User: A histidine sits on a loop in this site on a KaiC-like domain-containing protein from Halobacteriales. How does the antibody Fv meet it?

Target: MSGLSAALDGESSVLVLSPSMSSETDEACVGMLTDSPPAEENVLWVTFTRSPDACIQDWLAHANGRPANLRFISVGETVRSVATSAPMQETSTDAVVDTLSNPGDLTGLGIKISEVLQQWHGNGNRTVACFHSLTALLQYSDVQTVYKFLHVLTGRFTTADVTAHFHLDPEAHDSQTINTLKTLFDAVAEFDGNEWNVKTR

Starting design: VH: EVKLDETGGGLVQPGRPMKLSCVASGFDFSKSLMNWVRQSPEKGLEWVAQILIEAFDYETYYSDSVKGRFTISRDDSKSSVYLQMNNLRVEDMGIYYCTGKHRKEDYWGQGTSVTVSS VL: DVVMTQTPLSLPVSLGDQASISCRSSQSVVTREGEILLRWYLQKPGQSPKVLIYKASTRMSGVPDRFSGSGSGTDFTLKISRVEAEDLGVYFCSQNLKYPYTFGGGTKLEIK

Here is the predicted structure of the unmutated complex.
Amino acid sequence: MSGLSAALDGESSVLVLSPSMSSETDEACVGMLTDSPPAEENVLWVTFTRSPDACIQDWLAHANGRPANLRFISVGETVRSVATSAPMQETSTDAVVDTLSNPGDLTGLGIKISEVLQQWHGNGNRTVACFHSLTALLQYSDVQTVYKFLHVLTGRFTTADVTAHFHLDPEAHDSQTINTLKTLFDAVAEFDGNEWNVKTR
Amino acid sequence: EVKLDETGGGLVQPGRPMKLSCVASGFDFSKSLMNWVRQSPEKGLEWVAQILIEAFDYETYYSDSVKGRFTISRDDSKSSVYLQMNNLRVEDMGIYYCTGKHRKEDYWGQGTSVTVSS
Amino acid sequence: DVVMTQTPLSLPVSLGDQASISCRSSQSVVTREGEILLRWYLQKPGQSPKVLIYKASTRMSGVPDRFSGSGSGTDFTLKISRVEAEDLGVYFCSQNLKYPYTFGGGTKLEIK
């Protein structure tokens, strides 16, 4: 194993610093979600702006096989229907989509995440998660509120044996915000426009 | 080597209390869901109680037959799980197993015998 | 409660025979994602139960391939293609989708 996944092996929570709307970010995201064979993984996406279909397309482009379980928590969506399975084509993965209409409701988001983790705990699969994105979340909650939420969430991921990564666009935030959030994570992976640079604590 | 050692069983009169203990080793106890399961000739295997991990606030669950009488607890620093059994009844007698679930593994102790008799 | 019903209660066999054990649940044991939360255990005399198969059909590490699990929804089967002496004991199915978690009544696999 080489590259970004190898550099992050053994880390529970990773902050990913990269520009929004980057193909290198999409590849890295799926790469961090496929550190084990997909058939042995539970995959959770928490998304604010990306649709489940877009995430599934990224998975199909960069992964070999379907995950054992696939769950989306779509935040800020005004969907009329409740969560349903969204199968991929051919040998598609059955996806379950849960929604949270108020992106400022971090207590509700935390509850939904915890319910998924509890359902999957002990089911025999490794659990991996992508949070996309902290940049979007900061449009609805201030830095101190987000910091408190992430402190609880990353601690929970560690104790629940979850590997997770969190996306932040460094060009969308001042350095004080970025440096404050960095303190919460075991590792920071930053794309400099050419390559990924990993710094662990 | 995985090991779960149950202790505390024995003979008890109806209406009296008893506390079971289980000490675990050889696996990541703090990330494991812990259960008590009992076995009797009349009822076979019966799930009794579960305690979750720190990530899930150590929440507890009980079968209806023991709810309000039994309390499951854990101490992660000692890799131990406990079952406080109050107001024991004859139908509670059997072999009590401590079980742990982590990833795909489903670990069982050898059990401790609880006899409820006047 | 989800009731787990096993048949037969006793299954006498000769060594080398195929054995088939049925487990039926009163409710579906399938998650929203389609995962089947059904396990098979073997309890040998004087021992605690040991899991053989989880997710209805996935063998635990070290379980011989003569054991196979199948089924969907509410009907499940454990097959042993060639019974060996070490396979004798009581087989249980169980579900852990809904509290209370429940077990089947057991099937004793024994020599004719």

Expert: The structures and outcomes discussed here are all computed predictions, not measurements. H: and L: mark the heavy and light chains, each numbered sequentially, and target residues have no prefix.

The histidine, H121, lies against H:L33, H:I53 and H:F56. CDR-H2 also meets the helices bearing Q118 and R156, CDR-H3 follows the loop through G124, and CDR-L1 reaches N69 and R71.

User: What does the first step, H:L52->I/H:I53->L/H:A55->L, do?

Expert: It is predicted to impair binding severely. In the starting design, these CDR-H2 residues rest against Q118, H121 and T159/A160 respectively. The variant has no reliable pose, so crowding by leucine at the alanine's position is only a guess.

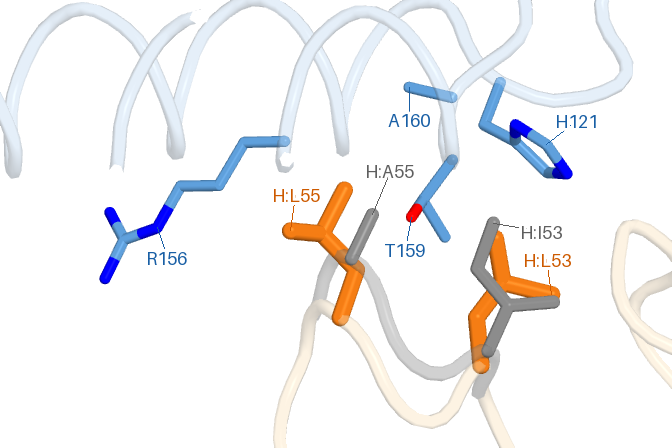
H:A55->L and H:I53->L near H121, R156, T159 and A160, with old side chains gray, new ones orange and target residues blue. Dashes in these pictures mark polar contacts in a single prediction; the discussion ignores those that don't recur across predictions.

User: And H:L33->F/H:A55->S/H:F56->L?

Expert: This is expected to hurt badly, and the complex becomes uncertain. H:L33 and H:F56 both flank H121, so enlarging one and shrinking the other may spoil the fit.

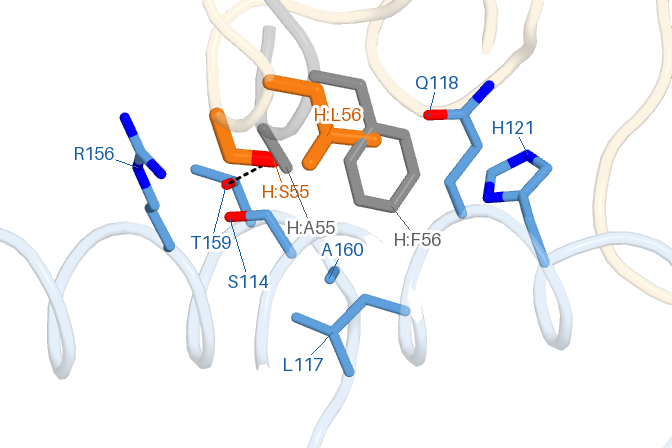
H:A55->S and H:F56->L beside L117, Q118, H121 and R156.

User: What about H:L52->P/L:Y101->F?

Expert: The pair is predicted to impair binding. Proline loses the leucine's contact with Q118, a plausible cause, since neither residue at L:101 steadily touches the target.

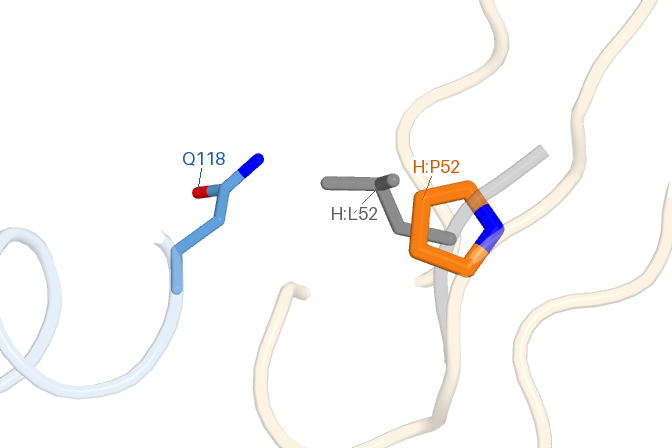
H:L52->P with Q118.

User: How does H:L52->N/H:K101->F/H:R103->N fare?

Expert: It is expected to hurt. H:N52 hydrogen-bonds to Q118, but H:F101 only grazes G122, where lysine fits closely. H:N103 loses arginine's salt bridge to D161 and backbone bond to G124. The CDR-H3 losses may outweigh the gain.

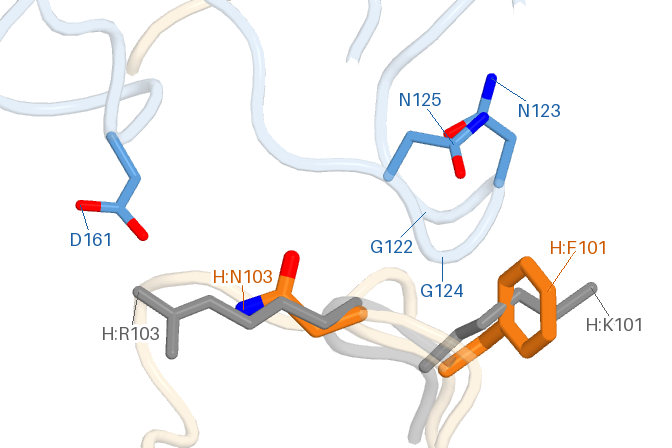
H:R103->N and H:K101->F near G122, G124 and D161.

User: And H:L52->Y/H:R103->S/L:R32->G?

Expert: Binding is predicted to be greatly impaired, with no dependable pose. Removing both arginines forfeits salt bridges to D161 and D98, while tyrosine adds bulk by Q118. Any of these could contribute.

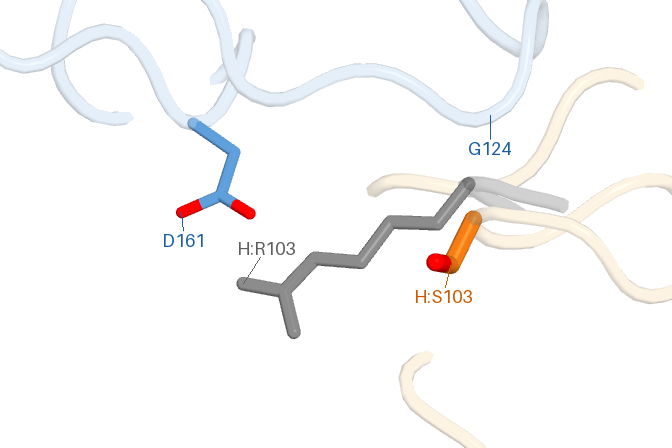
H:R103->S with G124 and D161.

User: What happens with H:F56->Q/L:R32->S/L:Y54->T?

Expert: These are expected to hurt considerably. No clear pose emerges. L:Y54 only brushes N123, so likelier costs are losing the H:F56 ring against L117, Q118 and H121, or L:R32 against V96 and D98.

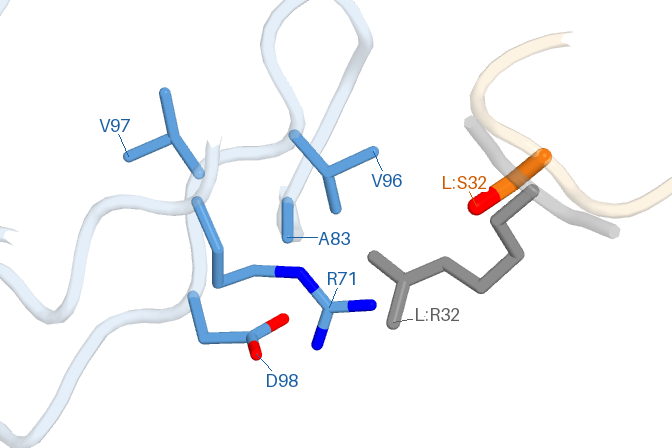
L:R32->S, overlaid on the earlier pose, near R71, V96 and D98.

User: And L:R39->Q/L:K55->Y?

Expert: Predicted binding is essentially unchanged. L:Y55 trades lysine's hydrogen bond to N125 for packing and a backbone bond at N123, while L:Q39 loses a faint contact with G122. H:K101 gains a bond to G122 as H:R103 loses its bond to G124. These exchanges seem to cancel, and the starting design remains the current lead.

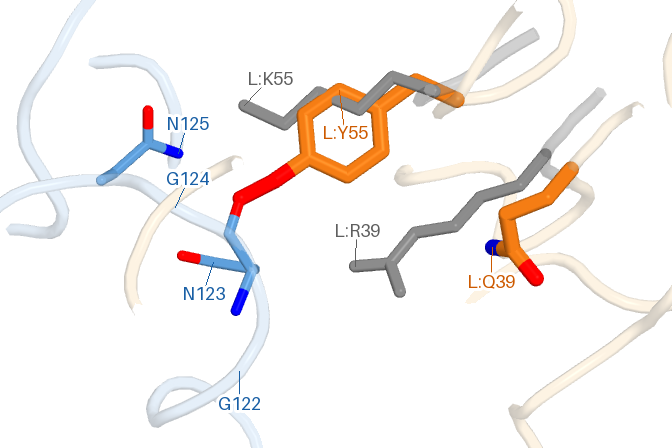
L:K55->Y and L:R39->Q near G122, N123 and N125.

User: What of H:L52->I/H:A55->T/H:K104->G?

Expert: A large impairment of binding is predicted, without a trustworthy pose. Glycine removes the side chain lying against G124, and two beta-branched residues may fit poorly by Q118 and T159.

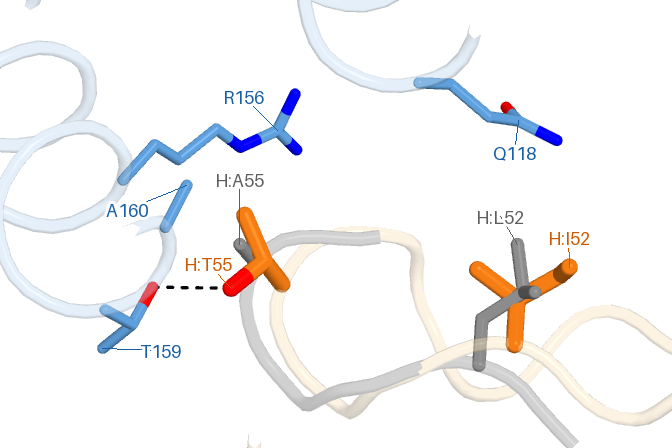
H:A55->T and H:L52->I beside Q118, R156, T159 and A160.

User: And H:L52->Q/L:E33->R?

Expert: This is expected to hurt greatly. L:E33 pairs with R71 and hydrogen-bonds to W120, so arginine there could repel R71. With the pose unresolved and H:L52 also replaced, that remains an inference.

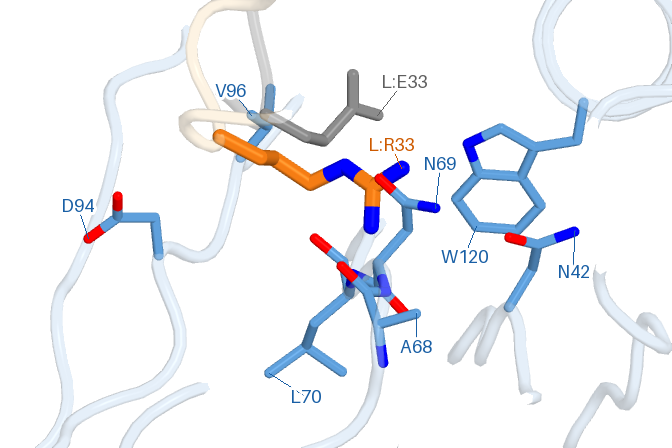
L:E33->R, overlaid on the earlier pose, near N69, V96 and W120.

User: How about H:D57->Y/H:K104->Y?

Expert: The two tyrosines are predicted to impair binding sharply, leaving its geometry uncertain. They replace an aspartate skimming R156 and a lysine against G124, so lost charge or added bulk could be responsible.

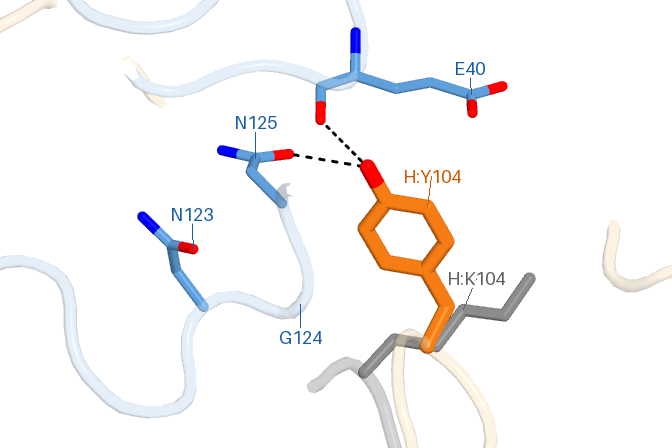
H:K104->Y near E40, N123, G124 and N125.

User: And H:F56->V/H:R103->Y?

Expert: It is expected to hurt heavily, and no pose is convincing. Valine probably cannot span L117 to H121 as phenylalanine does, and tyrosine lacks the charge to pair with D161.

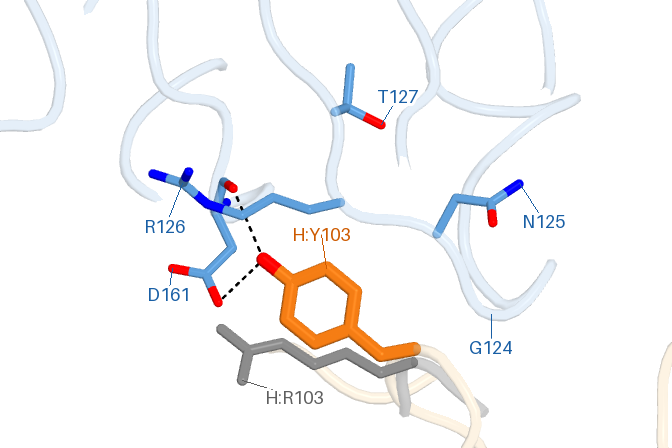
H:R103->Y near G124, R126 and D161.

User: What does H:R103->Y/L:R32->E/L:L37->Q do?

Expert: It is predicted to improve binding and becomes the current lead. H:Y103 gives up D161 but keeps the backbone bond to G124 and lies along G124, N125 and R126. L:E32 replaces the D98 pairing and a like-charge encounter with R71 with a salt bridge to R71. L:Q37 just reaches N123.

The credit cannot be divided, but tyrosine's acceptance here points toward H:F56->V as the previous step's problem.

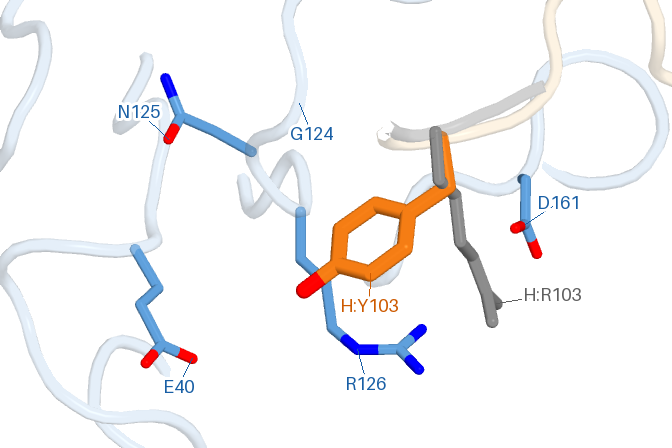
H:R103->Y with G124, N125, R126 and D161.

User: And H:H102->R/L:M60->Q?

Expert: This is expected to help, and the current lead takes both edits. Histidine hardly reaches D161, whereas the longer, charged arginine forms a salt bridge, probably replacing the one given up at H:103. H:K104 also pairs with E40. Neither residue at L:60 makes steady contact.

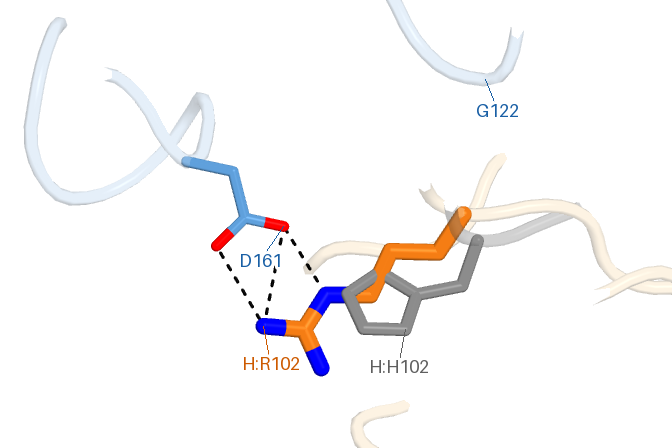
H:H102->R with G122 and D161.

User: What about H:E59->A/H:Y103->G/L:Q37->E?

Expert: Against the current lead, it is predicted to impair binding markedly. Glycine keeps the G124 backbone bond but loses the ring's packing, suggesting that this bond alone is insufficient. H:A59 also drops a slight Q118 contact, and L:E37 adds charge by N123.

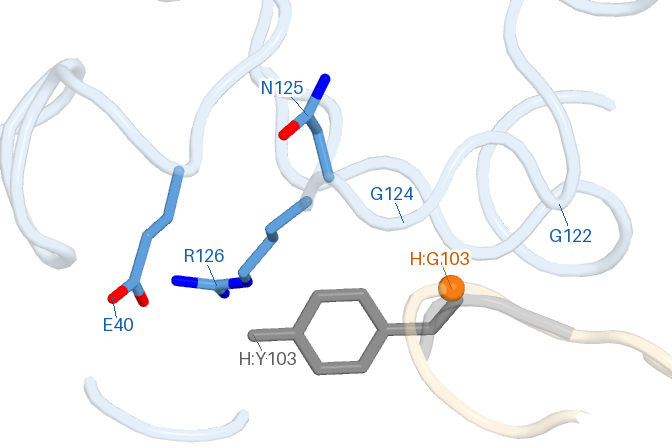
H:Y103->G near G124, N125 and R126.

User: And H:Y103->S/L:E35->Y?

Expert: Expect this to hurt badly, with no credible pose. Serine removes the ring along G124 to R126, and tyrosine may be unable to reproduce the glutamate's hydrogen bonds to N69 and N125.

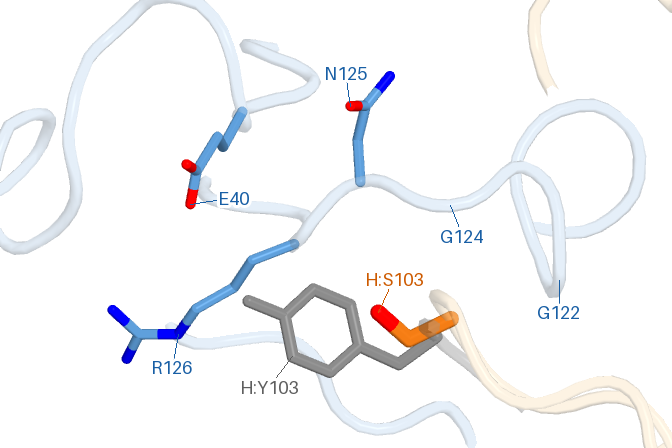
H:Y103->S near G124, N125 and R126.

User: How does H:D28->T/L:L97->V fare?

Expert: It is predicted to improve binding, so both edits join the current lead. Neither position steadily touches the target before or after, so direct contacts don't explain it. Elsewhere, H:K31 gains a hydrogen bond to the T158 backbone and H:K104 settles against G124, perhaps through small loop shifts.

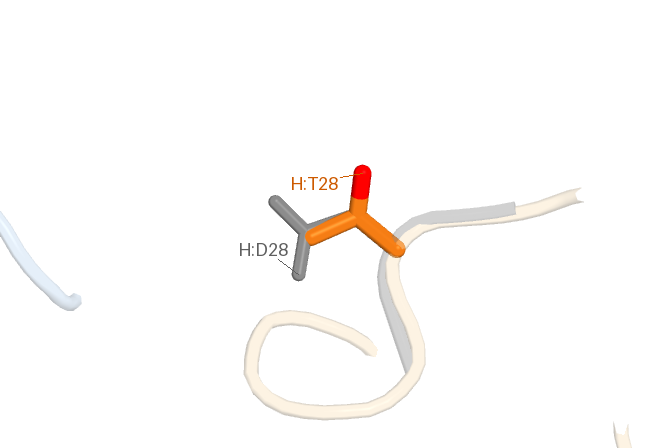
H:D28->T, with no target residue near enough to draw.

User: And H:A55->Q/L:E32->Y?

Expert: This is expected to hurt substantially, and the binder cannot be placed reliably. Tyrosine forfeits the salt bridge to R71, and glutamine may be too large beside T159 and A160.

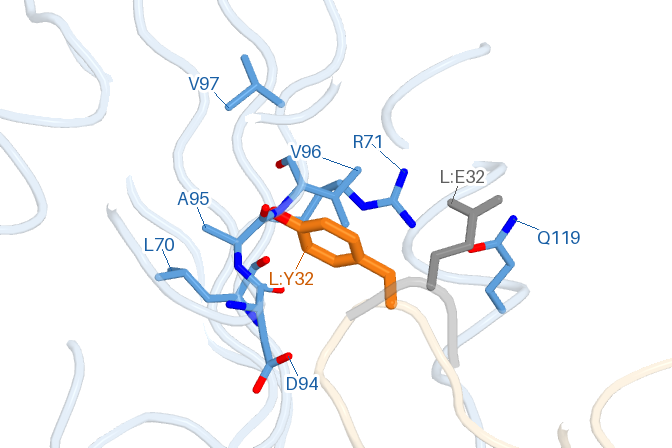
L:E32->Y, overlaid on the earlier pose, near R71, D94 and V96.

User: Which design comes out best?

Expert: The one carrying H:D28->T/H:H102->R/H:R103->Y/L:R32->E/L:L37->Q/L:M60->Q/L:L97->V. It is predicted to bind far better than the start, with a confidently modelled interface.

Final design: VH: EVKLDETGGGLVQPGRPMKLSCVASGFTFSKSLMNWVRQSPEKGLEWVAQILIEAFDYETYYSDSVKGRFTISRDDSKSSVYLQMNNLRVEDMGIYYCTGKRYKEDYWGQGTSVTVSS VL: DVVMTQTPLSLPVSLGDQASISCRSSQSVVTEEGEIQLRWYLQKPGQSPKVLIYKASTRQSGVPDRFSGSGSGTDFTLKISRVEAEDLGVYFCSQNVKYPYTFGGGTKLEIK

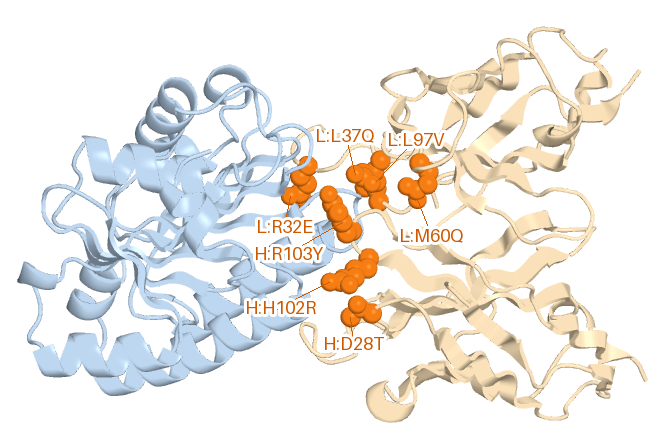
The final complex, with the target pale blue, the binder pale orange and changed side chains as orange spheres.

User: So what does this target want from a binder?

Expert: The predictions favor nonpolar side chains around H121 and Q118: H:L33, H:L52, H:I53 and aromatic H:F56. Small H:A55 fits beside T159 and A160, with its backbone bonded to R156.

They also favor matched charges, with H:K31 and H:R102 at D161, H:K104 at E40, and L:E32 and L:E33 at R71. Along the loop from G122 to R126, they favor a ring at H:103, a backbone bond to G124, and polar partners such as L:E35, L:Q37, L:R39 and L:K55.

They argue against reshaping H:52, H:55 or H:56, shrinking H:103, and removing the acids facing R71. Since every step combines edits, these preferences for individual positions are inferences.